The target was a periplasmic heavy metal sensor from the Bacteroidota/Chlorobiota group, and the binder was a nanobody.

Target sequence: MHARWLILTVLCLSVATSPLRAQPAEPDSARIAAFVERQMEEMGDVLSLSDDQATAIRAVLAEHARQMQALREGPRPAGRRERRARMEQMRAEREALDRAILDLLDEDQQARYQVWVQERREALRDRGGNRRGGF

Starting nanobody, with residues numbered sequentially along the chain as shown: QVQLQESGGGLVQPGGSLRLSCAASGSTSGIFLMGWYRQAPGKQREQVATILRNGFKEYADSVKGRFTISRDNAKNTVYLQMNSLKPEDTAVYYCNALLRLGPGNLEHSWGQGTQVTVSS

Computed backbone of the complex, before any changes:
Amino acid sequence: MHARWLILTVLCLSVATSPLRAQPAEPDSARIAAFVERQMEEMGDVLSLSDDQATAIRAVLAEHARQMQALREGPRPAGRRERRARMEQMRAEREALDRAILDLLDEDQQARYQVWVQERREALRDRGGNRRGGF
Amino acid sequence: QVQLQESGGGLVQPGGSLRLSCAASGSTSGIFLMGWYRQAPGKQREQVATILRNGFKEYADSVKGRFTISRDNAKNTVYLQMNSLKPEDTAVYYCNALLRLGPGNLEHSWGQGTQVTVSS
């Protein structure tokens, strides 16, 4: 039971608005920092990151978390077409995150990252597919 | 190779303001992020603010709302505007650039530091 629902907590707490409007992110900054540190802890165990790699990946994760927050707090999609577009944007942001992280890793670390990502994806599927009936 | 030149430190009273500058020269295309760190006497160096190539900014909790990092791409220069300064902000401030030299190969470049002293 190593997968935690902590990612969902960060996403549920992504309340900050676009920079054009409100005071973005002060309570959300603490939640983003916690998300980043959880990701760094998990990756550090798998990837054996150098201090310089960790610094760069923290920055990439923080940027990712703020972009996901902005996507969730944008105008509510009015219909099916707009909901699909938002989902596509979230998928594209995840792909951009993976590419940015891979770009900071050496070849052996890249292979381990791909395995780690696949394991997380399978864990999420198992939770969704293994719910007791009626859920 | 990247060289960093800092300026703008000094002595200021509590509540005052200073603006630090850091100009990057040399092979700057590899810069992944730039930022400011500080080190007070007897303490470990700590991150103050960073800015990614795409303009994303992050701040230490102790300076949020008071300090602003910004960048002038035309001059390869990063600024730290420091407002509402407190005695606790007294430190040597270092500019830093993190360069990506290749896959898995990153390197910090550091300035020599500039003293900021906040005292009555």

Every structure and every outcome described here was computed, and no experiment stands behind any of them.

Trial 1 made the substitution N54T in CDR2. In the starting sequence, N54 formed a hydrogen bond to the target's E63. Applied to the starting sequence, N54T was predicted to favor binding, and by a large margin. T54 kept the hydrogen bond to E63 and also lay against that residue. Threonine offers both a hydroxyl and a methyl group, which probably suited a spot where polar and nonpolar contact were both available. The gain came even though the binder's E58 lost its salt bridge with the target's R66. T54 was carried forward, and the sequence containing it became the parent sequence.

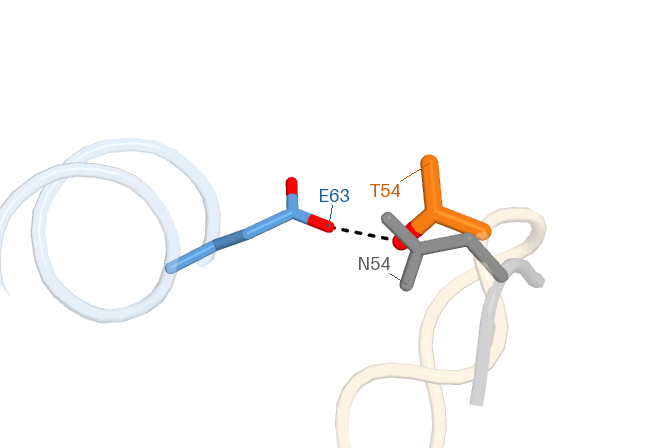
Close-up of N54T, with the old side chain in gray, the new one in orange and the target's E63 in blue. The close-ups each come from a single predicted structure, whose polar contacts are dashed; the text goes by what most predictions agree on, which may be fewer bonds.

Trial 2 turned to CDR3 with L106Q. The leucine rested against the target's Q53. With L106Q in place, affinity for the target was predicted to drop sharply. Q106 left Q53 and moved to L104 of the target, touching it and hydrogen bonding to its backbone. The new hydrogen bond evidently did not compensate, perhaps because a polar amide had replaced a greasy side chain beside a largely nonpolar surface. The parent sequence kept L106.

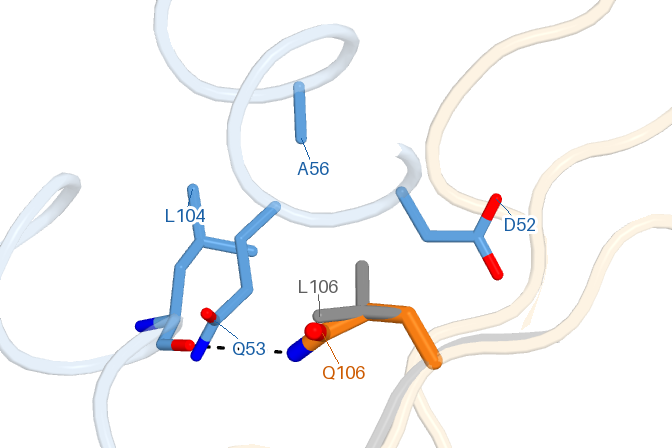
Close-up of L106Q, with the target's D52, Q53, A56 and L104 drawn.

Trial 3 tested E58V in CDR2. In the parent sequence, E58 made only light contact with the target's A59 and A62. Set against the parent sequence, the E58V variant was modelled as a much weaker binder. V58 held no lasting contact with the target, and nearby L52 lost its contact with E63, while L106 gained one with L104. Removing a negative charge near the target's R66 may have hurt, but contacts this light do not fully explain so large a drop. E58 stayed.

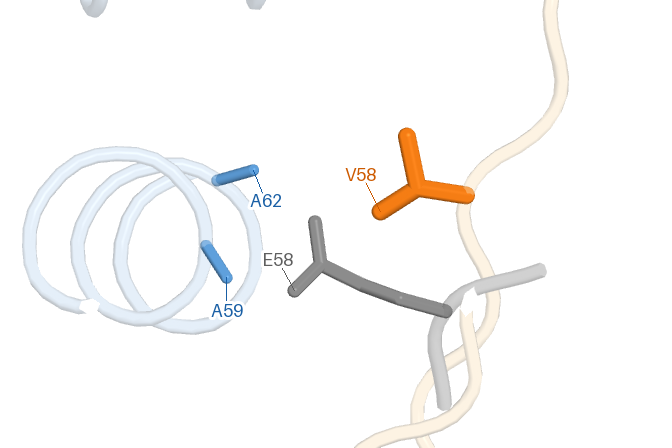
Close-up of E58V, with the target's A59 and A62 drawn.

Trial 4 made the substitution R100N in CDR3. R100 was tied to the target's D103 by a salt bridge, by a hydrogen bond to its backbone and by direct packing. Relative to the parent sequence, R100N left the predicted association with the target about the same. N100 gave up the charge but still hydrogen bonded to D103, both to its backbone and to its side chain, and L106 gained contact with L104. Those polar links probably made up for the lost salt bridge. With no predicted gain, R100 was retained.

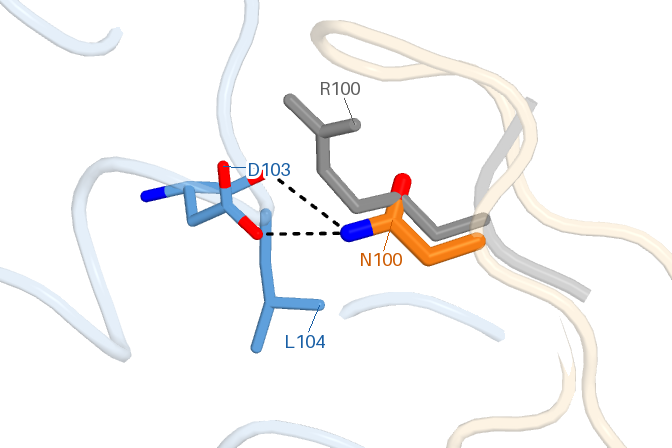
Close-up of R100N, with the target's D103 and L104 drawn.

Trial 5 moved to CDR1 with F32M. The phenylalanine ring sat against A56, V60 and L104 of the target. The F32M variant was scored, and the computed verdict was strongly detrimental. The model could not place this variant reliably, so its contacts cannot be read. A plausible inference is that a flexible, non-aromatic chain was a poor stand-in for the broad, rigid ring. The parent sequence kept F32.

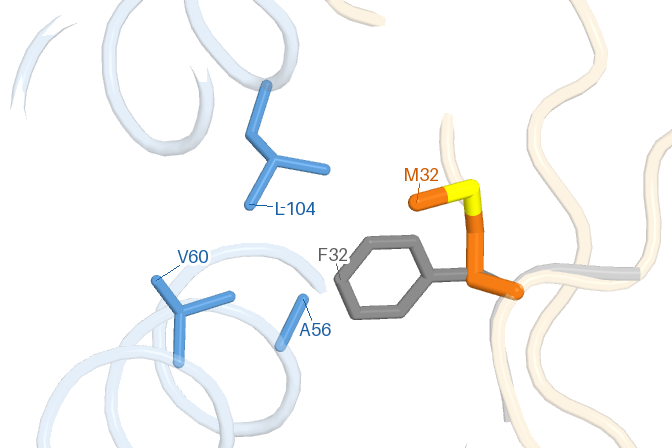
Close-up of F32M, with the variant laid onto the earlier design's pose and the target's A56, V60 and L104 drawn.

Trial 6 made the substitution F56H in CDR2, where F56 covered the target's A62, E63 and R66. In the predictions, F56H underperformed the parent sequence by a wide margin. H56 still touched E63 and R66 but lost A62, and the return of the salt bridge between the binder's E58 and the target's R66 did not rescue it. Histidine's ring is smaller and more polar, which likely made it a weaker partner for the alanine. F56 remained.

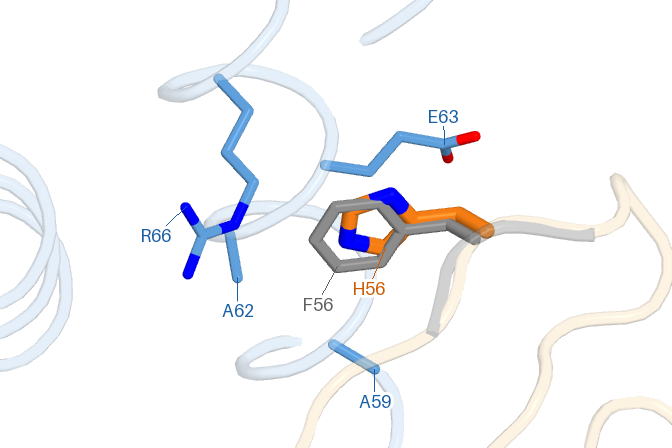
Close-up of F56H, with the target's A59, A62, E63 and R66 drawn.

Trial 7 tested L98V in CDR3. L98 nestled against the target's D52, T55 and A56. Applied to the parent sequence, L98V was predicted to disfavor binding strongly. V98 kept only a faint touch on D52 and T55 and lost A56. Valine is shorter than leucine and probably could not reach as far. New contacts from L106 to L104 and from H108 to D52 did not offset this, and L98 was kept.

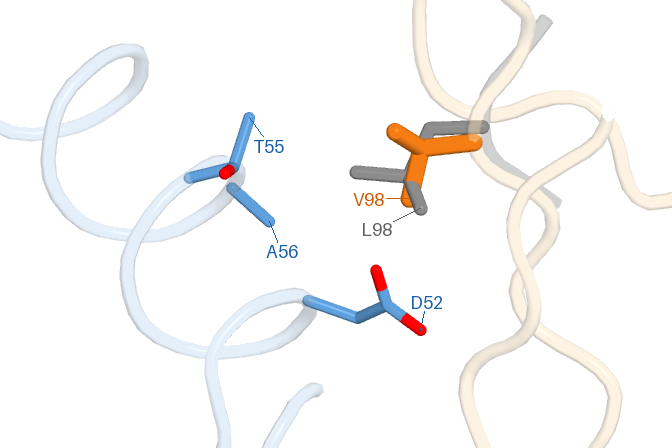
Close-up of L98V, with the target's D52, T55 and A56 drawn.

Trial 8 made the substitution L52M in CDR2. L52 lay against A59 and E63 of the target. With L52M in place, predicted affinity for the target stayed about where it was. M52 held both contacts and added V60. Methionine is also long, unbranched at its base and nonpolar, so it was probably a fair substitute, though the extra contact brought no visible benefit. The parent sequence went on with L52.

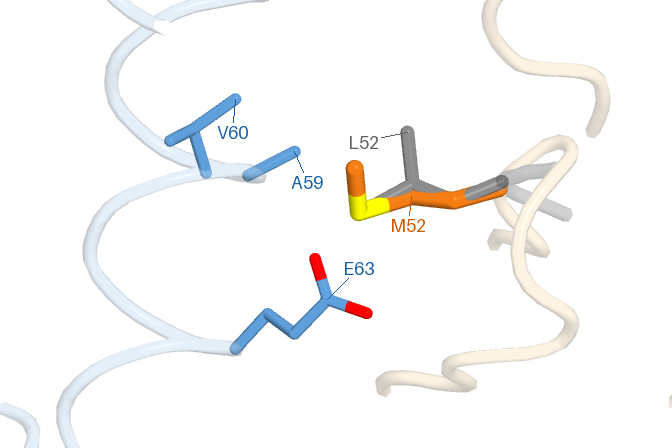
Close-up of L52M, with the target's A59, V60 and E63 drawn.

Trial 9 returned to the same position with L52I, again replacing a leucine that touched A59 and E63. Set against the parent sequence, the L52I variant was modelled as a much weaker binder. I52 kept E63 but lost A59. Isoleucine has the same atoms as leucine but branches closer to the backbone, so shape rather than greasiness was the likely problem. L52 stayed in place.

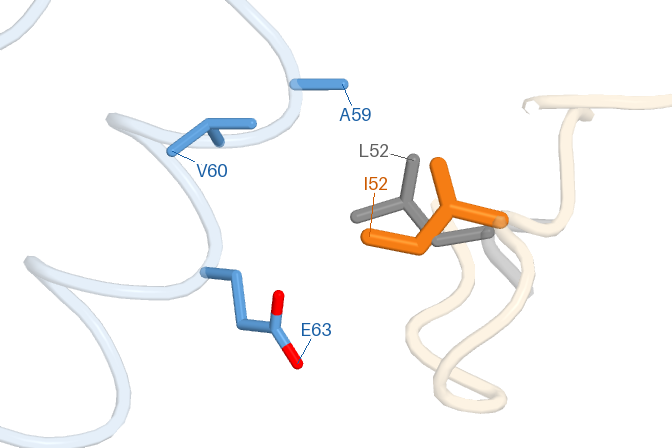
Close-up of L52I, with the target's A59, V60 and E63 drawn.

Trial 10 tried L52Y, putting a large aromatic residue where leucine had met A59 and E63. Relative to the parent sequence, L52Y greatly weakened the predicted association with the target. The modelled placement was too uncertain to interpret contact by contact. Tyrosine's bulk may simply have been too much for the space that leucine and methionine filled. L52 was retained once more.

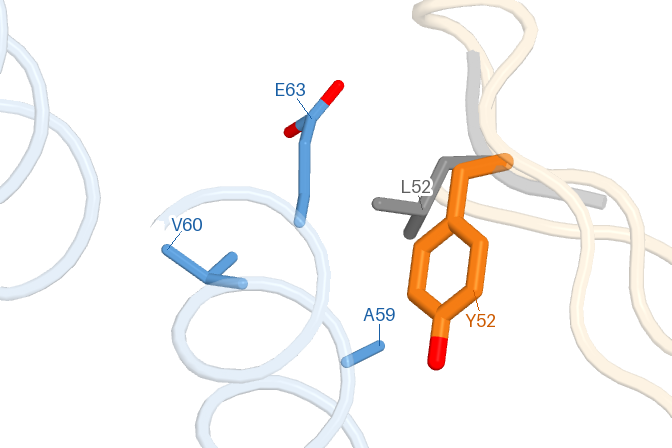
Close-up of L52Y, with the variant laid onto the earlier design's pose and the target's A59, V60 and E63 drawn.

Trial 11 went back to position 56 with F56V, replacing the ring that spanned A62, E63 and R66. The F56V variant was scored, and the computed verdict was again strongly detrimental. No trustworthy pose emerged, so the new contacts are unknown. Valine is much smaller than phenylalanine and probably left much of that surface uncovered. The parent sequence held on to F56.

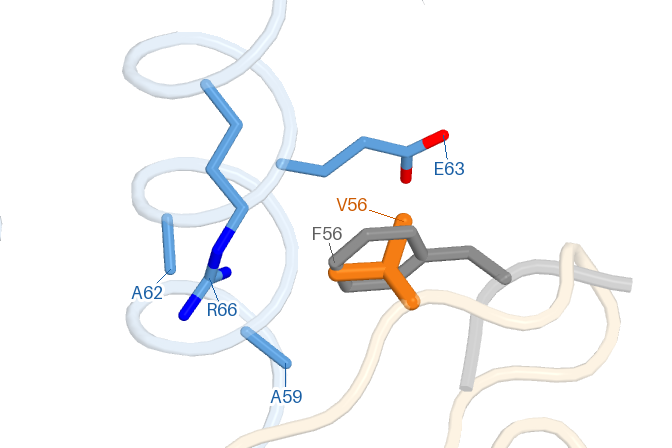
Close-up of F56V, with the target's A59, A62, E63 and R66 drawn.

Trial 12 made the gentler substitution F56Y, which keeps the ring over A62, E63 and R66 and adds a hydroxyl. In the predictions, F56Y underperformed the parent sequence, though less severely than the histidine and valine variants had. Y56 kept all three contacts and gained a hydrogen bond to R66, while L106 gained contact with L104. The binder's pose also shifted. The contact list alone does not explain the loss; the shift may have carried a cost. F56 was kept.

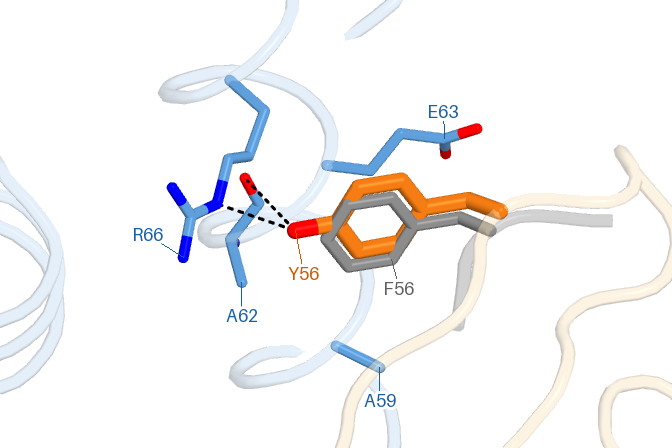
Close-up of F56Y, with the target's A59, A62, E63 and R66 drawn.

Trial 13 made the substitution R100Y, at the position where arginine paired with the target's D103. Applied to the parent sequence, R100Y was predicted to disfavor binding. Y100 kept the hydrogen bond to D103's backbone and leaned on L104, and the binder's G104 gained a backbone hydrogen bond with the target's L104. The salt bridge was gone, however, and unlike asparagine, tyrosine made no hydrogen bond to D103's side chain. That missing polar link is the likeliest reason. R100 stayed.

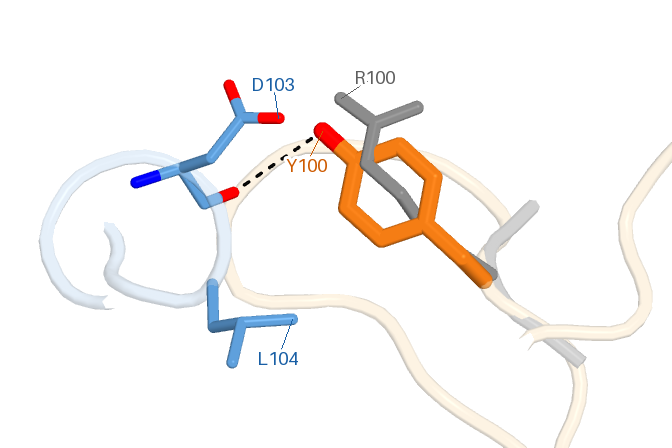
Close-up of R100Y, with the old binder laid onto the new pose and the target's D103 and L104 drawn.

Trial 14 tested H108S, near the end of CDR3. H108 hydrogen bonded to the target's D52. With H108S in place, affinity for the target was predicted to increase, a clear gain though smaller than that of N54T. S108 kept a side-chain hydrogen bond to D52 and added one from its own backbone. Elsewhere, L33 reached A59, while R100 and L106 both reached L104. Serine's small size probably allowed a closer approach to D52. S108 was carried forward, joining T54 in the parent sequence.

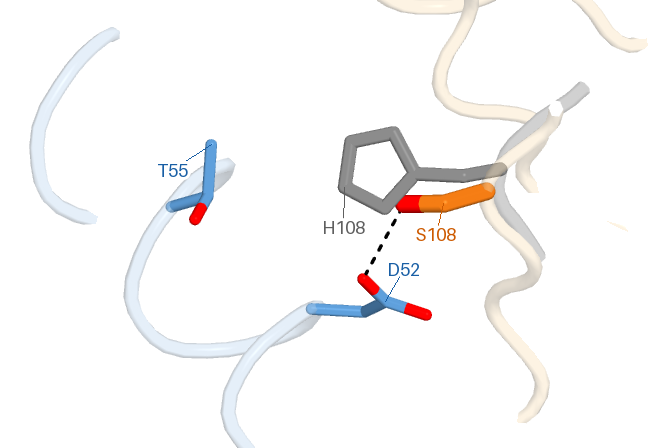
Close-up of H108S, with the target's D52 and T55 drawn.

Trial 15 revisited CDR1 with F32L, at the ring resting on A56, V60 and L104. Set against the new parent sequence, the F32L variant was modelled as a weaker binder. L32 only grazed A56 and L104 and lost V60, and the contacts from L33 to A59 and from R100 to L104 disappeared too. Leucine is greasy but lacks the ring's breadth, which fits the methionine result as well. F32 stayed.

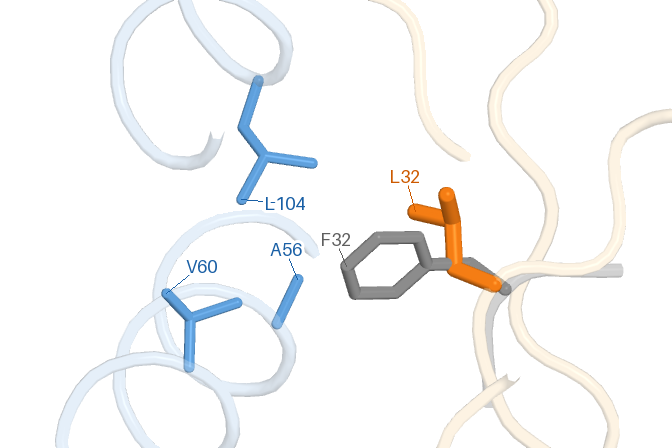
Close-up of F32L, with the target's A56, V60 and L104 drawn.

The best design overall was therefore the starting nanobody with N54T and H108S, predicted to bind far better than the start: QVQLQESGGGLVQPGGSLRLSCAASGSTSGIFLMGWYRQAPGKQREQVATILRTGFKEYADSVKGRFTISRDNAKNTVYLQMNSLKPEDTAVYYCNALLRLGPGNLESSWGQGTQVTVSS

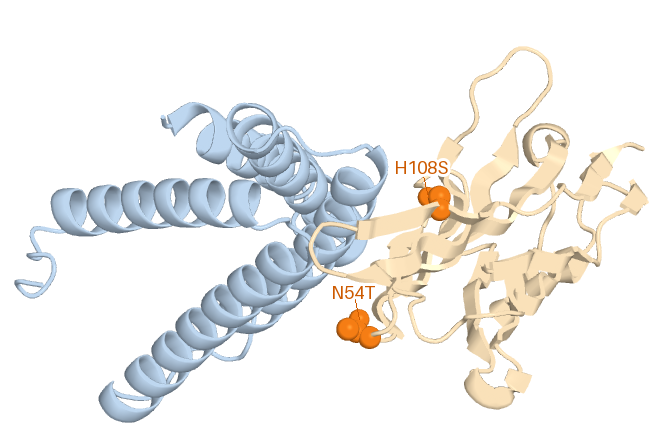
The whole final complex, with the target in pale blue, the binder in pale orange and the side chains that differ from the start as orange spheres.

Taken together, the predictions favored a binder that covers the target's alanine-rich helical surface with well-shaped nonpolar side chains and meets the charged residues around it with compact polar ones. Positions 32 and 56 wanted phenylalanine: every replacement tried was predicted to be worse, even tyrosine at 56. Position 52 wanted a long, slender nonpolar chain, leucine or methionine, and neither isoleucine nor tyrosine served. Leucine was also preferred at 98 and 106, although only valine was tried at the first and only glutamine at the second. At the polar edge, threonine suited E63 from position 54, and serine suited D52 from position 108. Position 100 needed a side chain able to bond with D103's side chain, which arginine and asparagine did and tyrosine did not. Glutamate at 58 was worth keeping, though only valine was tested and the reason remains unclear. The things to avoid were trimming the nonpolar residues, placing an amide at 106, and assuming that an added hydrogen bond must improve predicted binding, since L106Q and F56Y each gained one and still fell behind.